# Mutating a helical minibinder against a putative quinol monooxygenase

The starting design was a 73-residue minibinder that laid two helices against a putative quinol monooxygenase from Microbacteriaceae.

Target sequence: MTYLLINKLTTQPGKRDEVTQILLTSGAAFDDQEACLMSLVSHDTNEDDVVWVQDVWTDRAAHERAMADPRMQEYVRAAIPLLAGMPEQHEIVVAGGKIPFDLG

Starting binder sequence: GKSASEIYKIMERLYNKYKAEIESSKKLSPEEQKELKQEIAHIAMLYYADKGEEMTEEELDEELEEVVEEAIQ

Predicted starting complex, target first:
Amino acid sequence: MTYLLINKLTTQPGKRDEVTQILLTSGAAFDDQEACLMSLVSHDTNEDDVVWVQDVWTDRAAHERAMADPRMQEYVRAAIPLLAGMPEQHEIVVAGGKIPFDLG
Amino acid sequence: GKSASEIYKIMERLYNKYKAEIESSKKLSPEEQKELKQEIAHIAMLYYADKGEEMTEEELDEELEEVVEEAIQ
């Protein structure tokens, strides 16, 4: 089933743009993979140090393969010192909606 | 090897265990608590970034315990 990960990241003061660039770079590295249907990096409107990341995958195994990629591990390691706390991650299945991709 | 989901859940569980211990301490100021929570979060995130290959769950637990105990004692 179509798999959605929502991550809330809190950055060190003044580091939101740098974290954003890491996230956009890592997302672009997987743009040509059929399994990553959408990747959004968004800035919280109220908190200057909060970034939201929403990734949609064709299935859980596709996400697991992406996370096993050494390039992704390097992006994660680079972001860690720029974060002020633990990410909050929500793992959910897309049931439908007005979306730019087909549900399989 | 453990899946990314399994590794994330281990990281989250251990972080929350020690976050709760830090927050219940009467020996740390609010700013000291914030800094210590950030430190243990970074340690836990490195475990996740390495896919649990550089240390075991038990070693992560021990490292977090040591860091928190040294700060609170």
């Amino acid at each position: 089933m179509t798999y959605l990960l929502i991550n809330k990241l809190t950055t060190q003061p003044g580091k939101r743009d740098e974290v954003t660039q890491i996230l956009l770079t890592s997302g672009a590295a997987f743009d040509d993979q059929e399994a990553c249907l959408m990747s959004l990096v968004s800035h919280d409107t109220n908190e200057d140090d909060v970034v939201w990341v929403q990734d949609v995958w064709t299935d859980r195994a596709a996400h697991e393969r992406a996370m096993a990629d050494p390039r992704m591990q390097e992006y994660v390691r680079a972001a860690i010192p720029l974060l002020a706390g633990m990410p909050e991650q929500h793992e959910i299945v897309v049931a439908g909606g007005k979306i730019p991709f087909d549900l399989g | 090897g453990k899946s990314a989901s399994e590794i994330y859940k281990i990281m989250e569980r251990l972080y929350n265990k020690y976050k709760a211990e830090i927050e219940s301490s009467k020996k740390l100021s609010p700013e000291e608590q914030k800094e210590l929570k950030q430190e243990i979060a970074h340690i836990a995130m490195l475990y996740y970034a390495d896919k649990g290959e550089e240390m075991t769950e038990e070693e992560l637990d021990e490292e977090l315990e040591e860091v928190v105990e040294e700060a609170i004692q």

All structures and binding effects described here were computed, not measured.

The binder's first helix hydrogen-bonded to target Glu64 and placed Met11 and Tyr15 against Met86 in a target loop. Its second helix ran from that loop across target Ile80 and Val76, with binder His42 bonding to the target backbone and binder Asp50 forming a salt bridge with target Arg77. Each variant was compared with the reference, meaning the best design up to that point.

## 1. Tyr8→Trp/Met45→Leu

Tyr8→Trp/Met45→Leu outperformed the starting design in silico. In the first helix, Trp8 gave up tyrosine's hydrogen bonds to the backbone of target Pro87 and Gln89 and rested against both residues. In the second, Leu45 kept target Ile80 and Pro87 while exchanging Leu83 for Met86. A broader ring and a less flexible hydrophobic side chain may have suited this surface. Both mutations entered the reference.

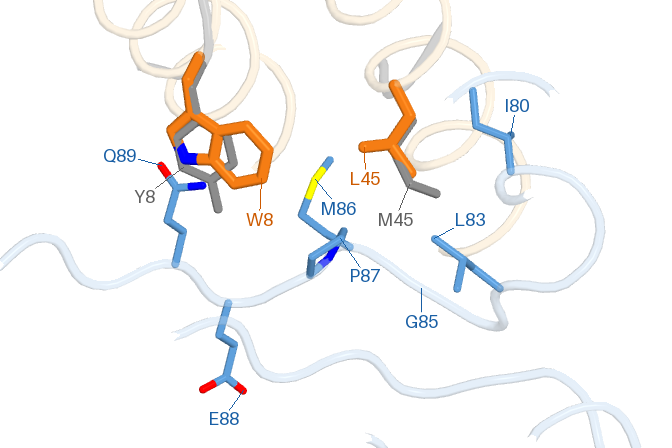
Met45→Leu and Tyr8→Trp near target Ile80, Met86, Pro87 and Gln89, with old side chains gray, new ones orange and target residues blue. Dashes in these pictures mark polar contacts in a single prediction; a bond that most other predictions lack is treated as absent in the text.

## 2. Gln33→Lys/Leu46→Glu

Gln33→Lys/Leu46→Glu, both in the second helix, ranked better and became the reference. Position 33 had no lasting target contact before or after, and Glu46 lay against target Ile80 as leucine had. The contacts did not explain the gain, although a negative charge near target Arg77 may have helped.

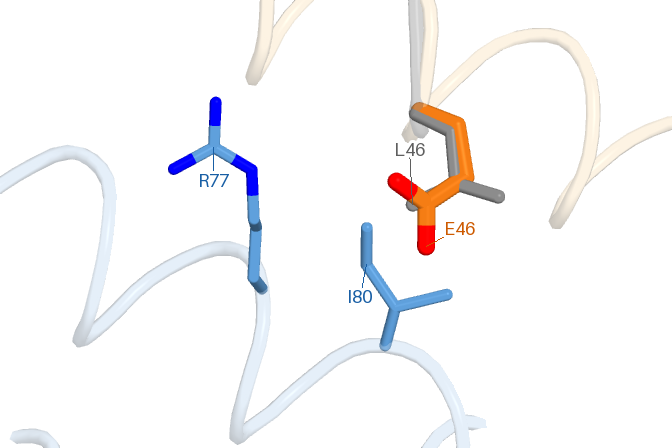
Leu46→Glu beside target Arg77 and Ile80.

## 3. Ser5→Trp/Ala49→Thr

Ser5→Trp/Ala49→Thr ranked far worse than the reference. Trp5 replaced a hydrogen bond to target Glu91 with packing, while Thr49 stayed on target Val76 and added a backbone hydrogen bond to Arg77. Binder Ala4 lost target Met67, suggesting that extra bulk at either site had shifted the first helix.

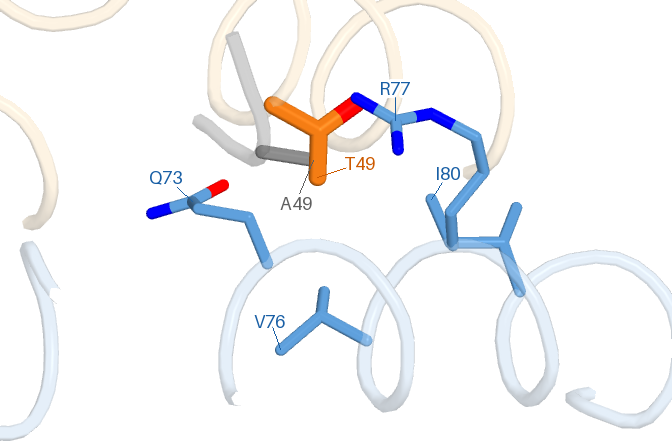
Ala49→Thr among target Gln73, Val76, Arg77 and Ile80.

## 4. Glu46→Met/Tyr48→Leu

The Glu46→Met/Tyr48→Leu variant underperformed in silico. Met46 touched target Arg77 as well as Ile80, but carried no complementary charge. Tyr48 had reached from the second helix to target Met67, whereas the shorter leucine found no stable partner. Losing either the charge or the ring could have been responsible.

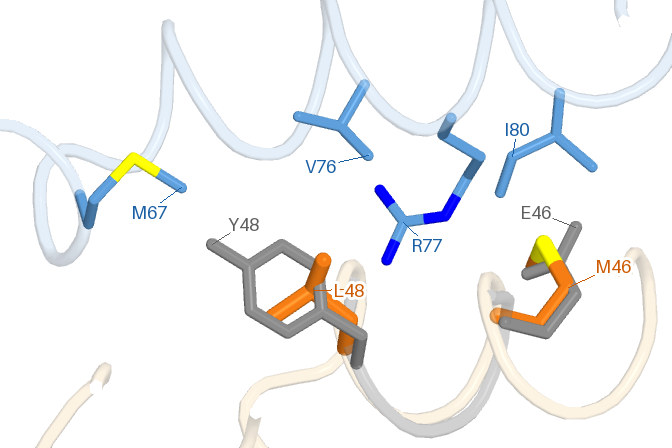
Glu46→Met and Tyr48→Leu with target Met67, Val76, Arg77 and Ile80.

## 5. Ser3→Ala/Tyr15→Phe/Glu46→Met/Asp50→Glu

With Ser3→Ala/Tyr15→Phe/Glu46→Met/Asp50→Glu, the design ranked far worse. The original residues had contacted target Glu64, Met86, Ile80 and Arg77, respectively. The variant could not be placed reliably on the target, so no new contacts were available to interpret. Altering both acidic residues near target Arg77 was one possible cause.

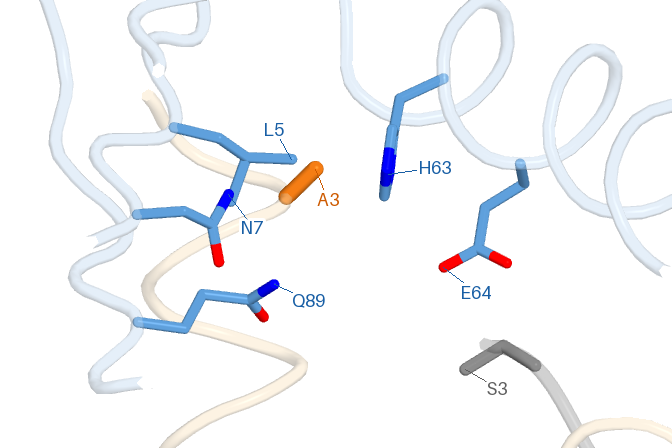
Ser3→Ala, with the variant laid onto the earlier design's pose, near target His63, Glu64 and Gln89.

## 6. Ser3→Thr/Ile7→Ala/Lys26→Asp/Gln38→Thr

Ser3→Thr/Ile7→Ala/Lys26→Asp/Gln38→Thr outperformed the reference in silico. In the second helix, Thr38 traded glutamine's hydrogen bond to target Gln12 for one to the backbone of target Ala84. Thr3 only grazed target Glu64, where serine had packed, and positions 7 and 26 remained without steady target contacts.

Elsewhere, binder Glu46 gained a salt bridge with target Arg77, and binder Lys51 moved from target Gln73 to Met67, bonding to its backbone. The shorter residue at 38 may have let the helix settle differently, but its contribution was not isolated. All four mutations were carried forward.

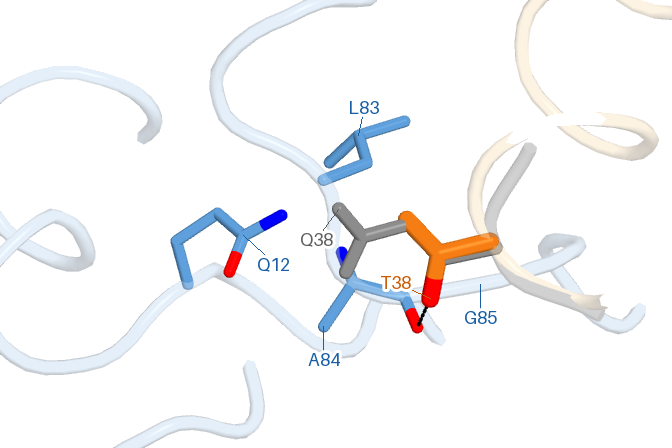
Gln38→Thr beside target Gln12, Leu83, Ala84 and Gly85.

## 7. Leu45→Tyr/Ala49→Tyr

Leu45→Tyr/Ala49→Tyr underperformed the new reference by a wide margin in silico. Tyr45 kept target Ile80 and Met86 but lost Pro87, and Tyr49 lay against target Arg77 instead of Val76. Binder Ala4 lost its contacts, and binder Thr38 its hydrogen bond. Such distant losses suggested that the two rings had wedged the binder away from its seat.

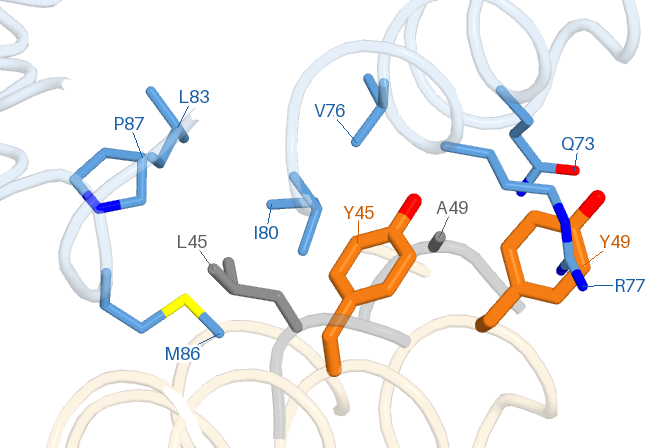
Leu45→Tyr and Ala49→Tyr with target Val76, Arg77, Ile80, Met86 and Pro87.

## 8. Leu45→Glu/Glu46→Asp

Leu45→Glu/Glu46→Asp ranked worse. Glu45 still met target Ile80 and Pro87 but lost Met86, as did binder Ala41, although binder Trp8 and Glu12 picked it up. Asp46 lost the salt bridge to target Arg77 and scarcely reached Ile80. Placing a carboxylate against a nonpolar patch was probably costly, and the shorter acid at 46 may have added to the penalty.

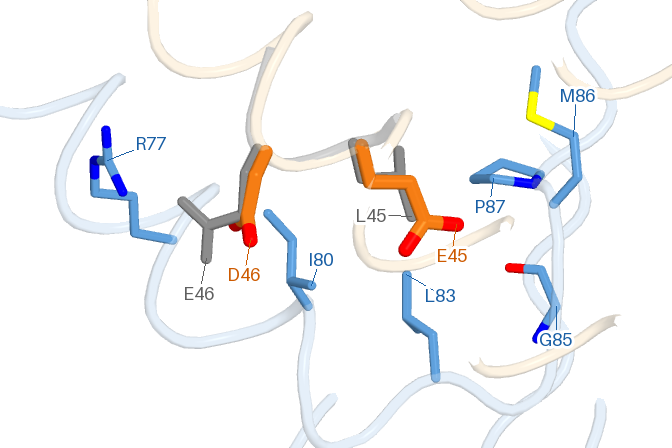
Leu45→Glu and Glu46→Asp near target Arg77, Ile80, Met86 and Pro87.

## 9. Ala4→Gln/Tyr48→Arg/Ala49→Leu/Glu54→Thr

The combination Ala4→Gln/Tyr48→Arg/Ala49→Leu/Glu54→Thr ranked far worse. Gln4 lost the backbone hydrogen bond to target Glu64, and Arg48 did not reproduce tyrosine's packing against target Met67 and Val76. Leu49 extended its contacts from target Val76 to Gln73 and Arg77, while position 54 stayed off the interface. Binder Trp8 also lost target Pro87, and binder Lys51 lost target Met67. Extra contacts around one enlarged residue evidently did not ensure a better overall fit.

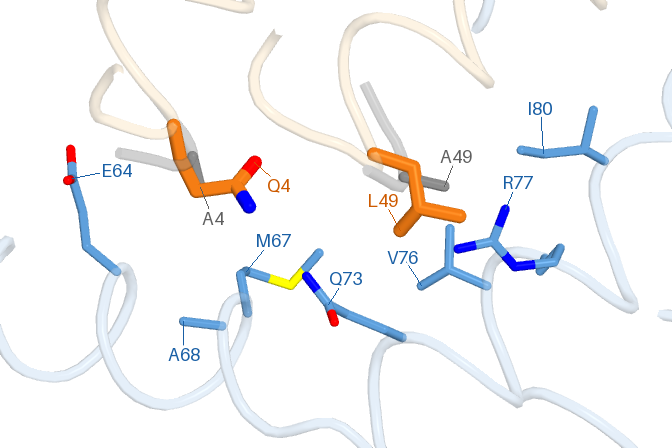
Ala49→Leu and Ala4→Gln with target Glu64, Met67, Gln73, Val76 and Arg77.

## 10. Leu45→Thr/Glu46→Asp/Ala49→Gly/Asp50→Tyr

In silico, Leu45→Thr/Glu46→Asp/Ala49→Gly/Asp50→Tyr underperformed severely. Thr45 lost target Met86, Gly49 lost target Val76, and both salt bridges to target Arg77 disappeared, though Gly49 and Tyr50 contacted that arginine in other ways. Binder His42 also let go of target Ile80. The second helix had shed nonpolar surface and charge pairing together, and glycine may have made it less stable.

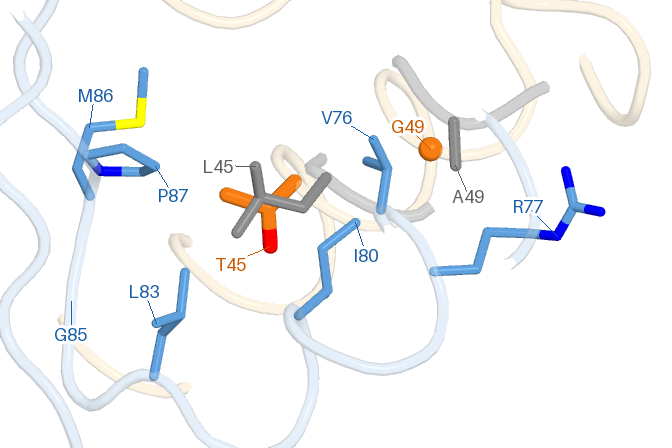
Leu45→Thr and Ala49→Gly near target Val76, Arg77, Ile80 and Met86.

## 11. Trp8→Leu/Asp50→Phe

Trp8→Leu/Asp50→Phe ranked worse than the reference. Leu8 merely brushed target Gln89, where tryptophan had covered both Pro87 and Gln89. Phe50 lay against target Gln73 and Arg77, but could not supply aspartate's hydrogen bond or salt bridge. The decline could have reflected too little surface at 8, a nonpolar ring among polar partners at 50, or both.

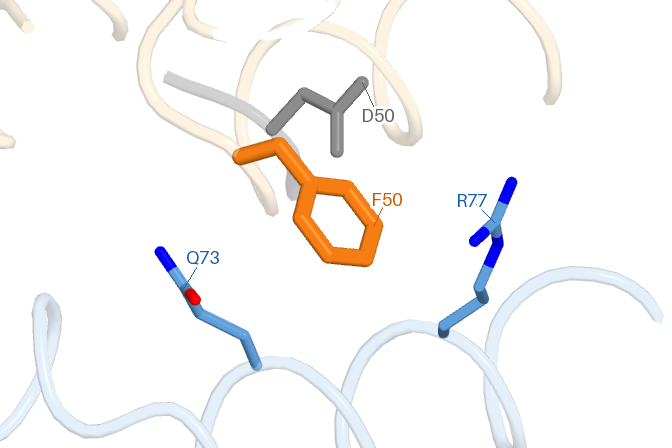
Asp50→Phe beside target Gln73 and Arg77.

## 12. Ala4→Ser/Lys51→Arg

Ala4→Ser/Lys51→Arg ranked about level with the reference and was not adopted. Ser4 preserved alanine's contacts with target Glu64 and Met67. Arg51, in the loop after the second helix, kept the bond to the target Met67 backbone while shifting its packing to Gln73. Binder Ser5 gained a hydrogen bond to target Glu64 and binder Glu46 lost its salt bridge, changes that may have been minor or offsetting.

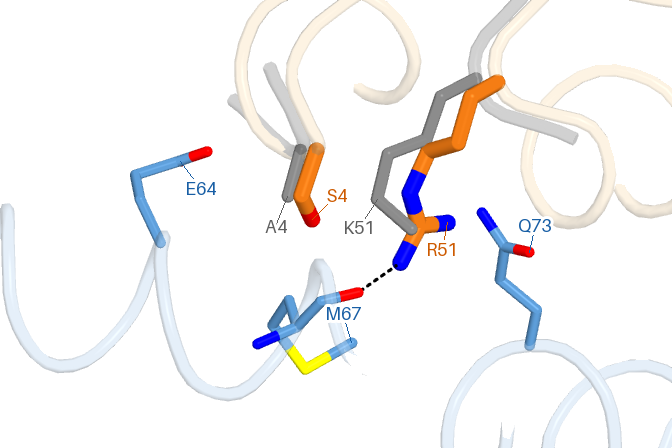
Ala4→Ser and Lys51→Arg with target Glu64, Met67 and Gln73.

## 13. Ala4→Lys/Ser5→Gly/Trp8→Met/Leu45→Pro

Ala4→Lys/Ser5→Gly/Trp8→Met/Leu45→Pro ranked far worse. In the reference, positions 4 and 5 had bonded to target Glu64, and positions 8 and 45 had shared target Pro87. No dependable bound arrangement emerged for the variant. Proline interrupts a helix's backbone hydrogen bonding and glycine adds flexibility, so both binding helices may have been disturbed.

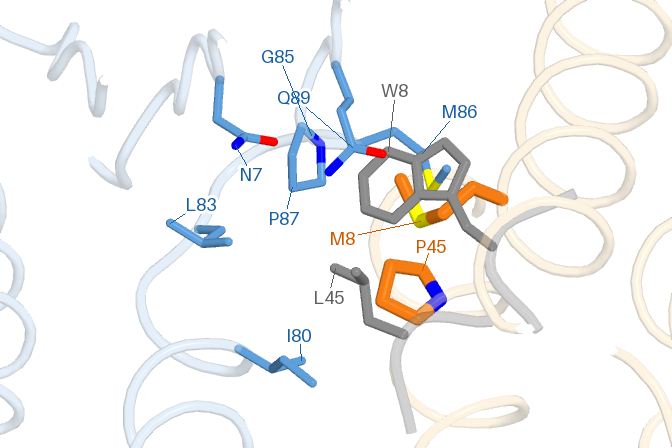
Leu45→Pro and Trp8→Met near target Ile80, Met86, Pro87 and Gln89.

## 14. Trp8→Ser/Tyr15→Phe

The first-helix pair Trp8→Ser/Tyr15→Phe underperformed in silico. Ser8 lost target Pro87 and hardly reached Gln89, whereas Phe15 retained tyrosine's contact with target Met86. Binder Lys51 also stopped packing against target Met67. As with leucine at 8, loss of the large ring was a plausible cause, though neither replacement was tested alone.

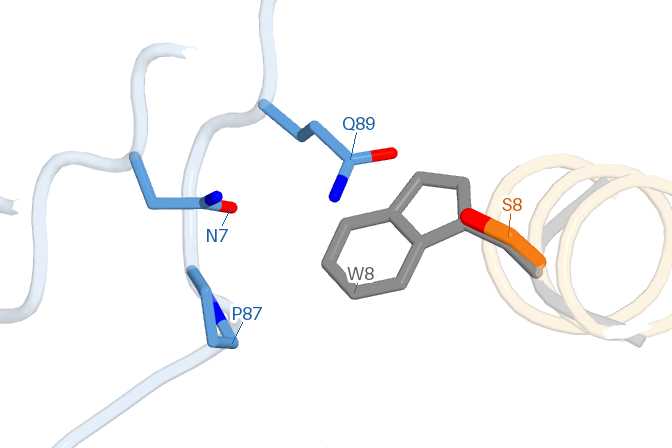
Trp8→Ser beside target Asn7, Pro87 and Gln89.

## 15. Leu45→Ile/Tyr48→Ile

Leu45→Ile/Tyr48→Ile ranked far worse than the reference. Ile45 held target Ile80 and Pro87 but not Met86, while Ile48 lost target Met67 and Val76. Binder Lys51 also detached from target Met67. Hydrophobicity alone appeared insufficient: isoleucine branches closer to the backbone than leucine and lacks tyrosine's reach.

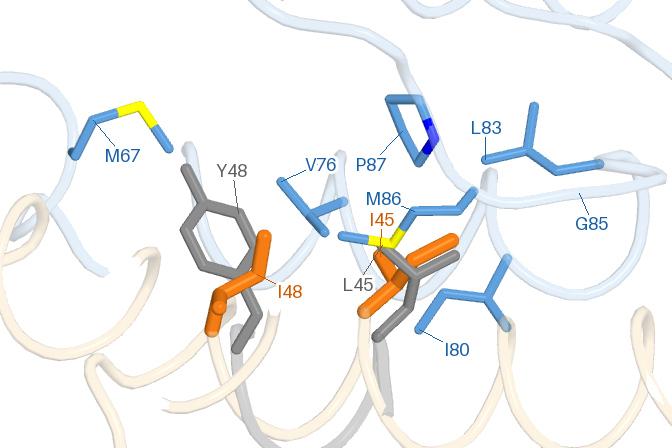
Leu45→Ile and Tyr48→Ile with target Met67, Val76, Ile80, Met86 and Pro87.

## 16. Ala41→Ser/Glu46→Tyr/Tyr47→Phe/Lys51→Gly

Ala41→Ser/Glu46→Tyr/Tyr47→Phe/Lys51→Gly roughly matched the reference in silico and was not kept. Ser41 sat against target Gly85 and Met86 like alanine, and position 47 still had no steady partner. Tyr46 replaced the salt bridge to target Arg77 with packing and stayed on Ile80, while Gly51 gave up target Met67. Neither the charge at 46 nor the side chain at 51 seemed essential, although compensation among the mutations was possible.

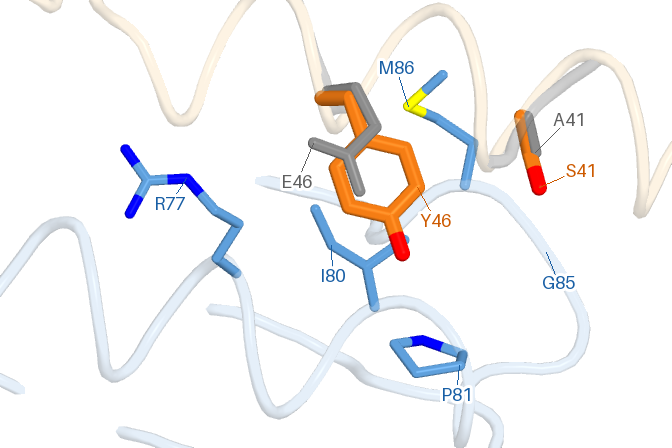
Glu46→Tyr and Ala41→Ser near target Arg77, Ile80, Gly85 and Met86.

## 17. Lys51→Asp/Glu54→Pro

The loop variant Lys51→Asp/Glu54→Pro ranked worse. Asp51 left target Met67 and hydrogen-bonded to Gln73, while position 54 remained without a stable target contact. Because the variant with Gly51 had tolerated losing target Met67, that loss was an incomplete explanation. The new negative charge or proline's restriction of the loop may have mattered more.

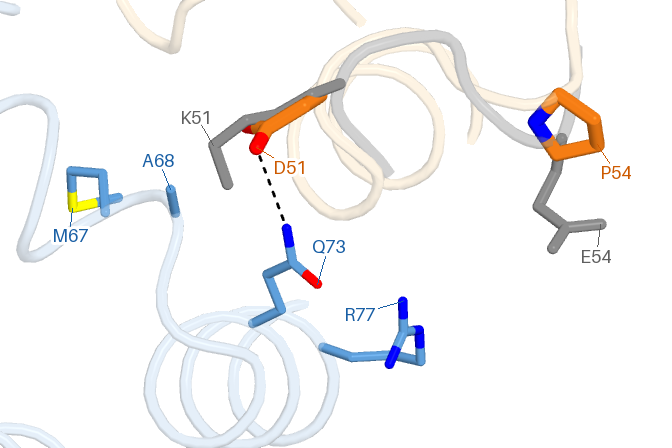
Lys51→Asp and Glu54→Pro with target Met67, Ala68, Gln73 and Arg77.

## The final design and what the predictions favored

Variant 6 was the best design overall and ranked far better than the start, with a confidently predicted interface. It carried Ser3→Thr/Ile7→Ala/Tyr8→Trp/Lys26→Asp/Gln33→Lys/Gln38→Thr/Met45→Leu/Leu46→Glu.

Final binder sequence: GKTASEAWKIMERLYNKYKAEIESSDKLSPEEKKELKTEIAHIALEYYADKGEEMTEEELDEELEEVVEEAIQ

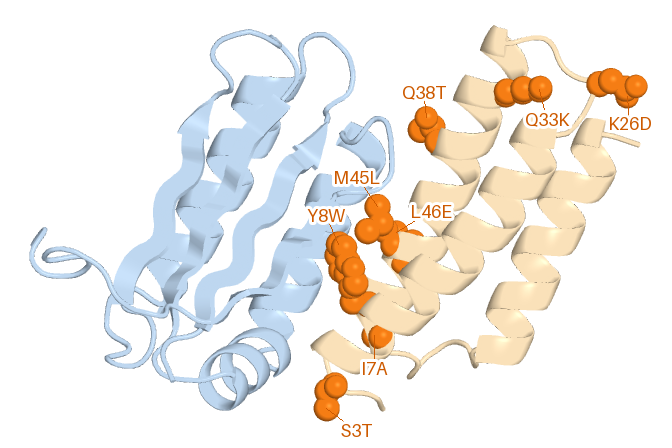
The final complex, with the target pale blue, the binder pale orange and side chains that differ from the start as orange spheres.

The predictions favored a closely fitted nonpolar center, although every mutation was judged alongside others. On the binder, this meant leucine at 45 against target Ile80, Met86 and Pro87, a large aromatic at 8 over target Pro87 and Gln89, tyrosine at 48 reaching target Met67 and Val76, and alanine at 49. Binder Met11, Tyr15 and a small residue at 41 surrounded target Met86.

Around that center, the favored design paired binder Asp50 and Glu46 with target Arg77, bonded Thr38 and His42 to the target backbone, and presented the backbone of positions 4 and 5 to target Glu64. Serine at 4 or 41, tyrosine at 46, and arginine or glycine at 51 were tolerated in the combinations tried.

The predictions disfavored variants that removed the rings at 8 or 48, replaced Ala49 or Asp50, or put a charged, aromatic, β-branched or helix-breaking residue at 45.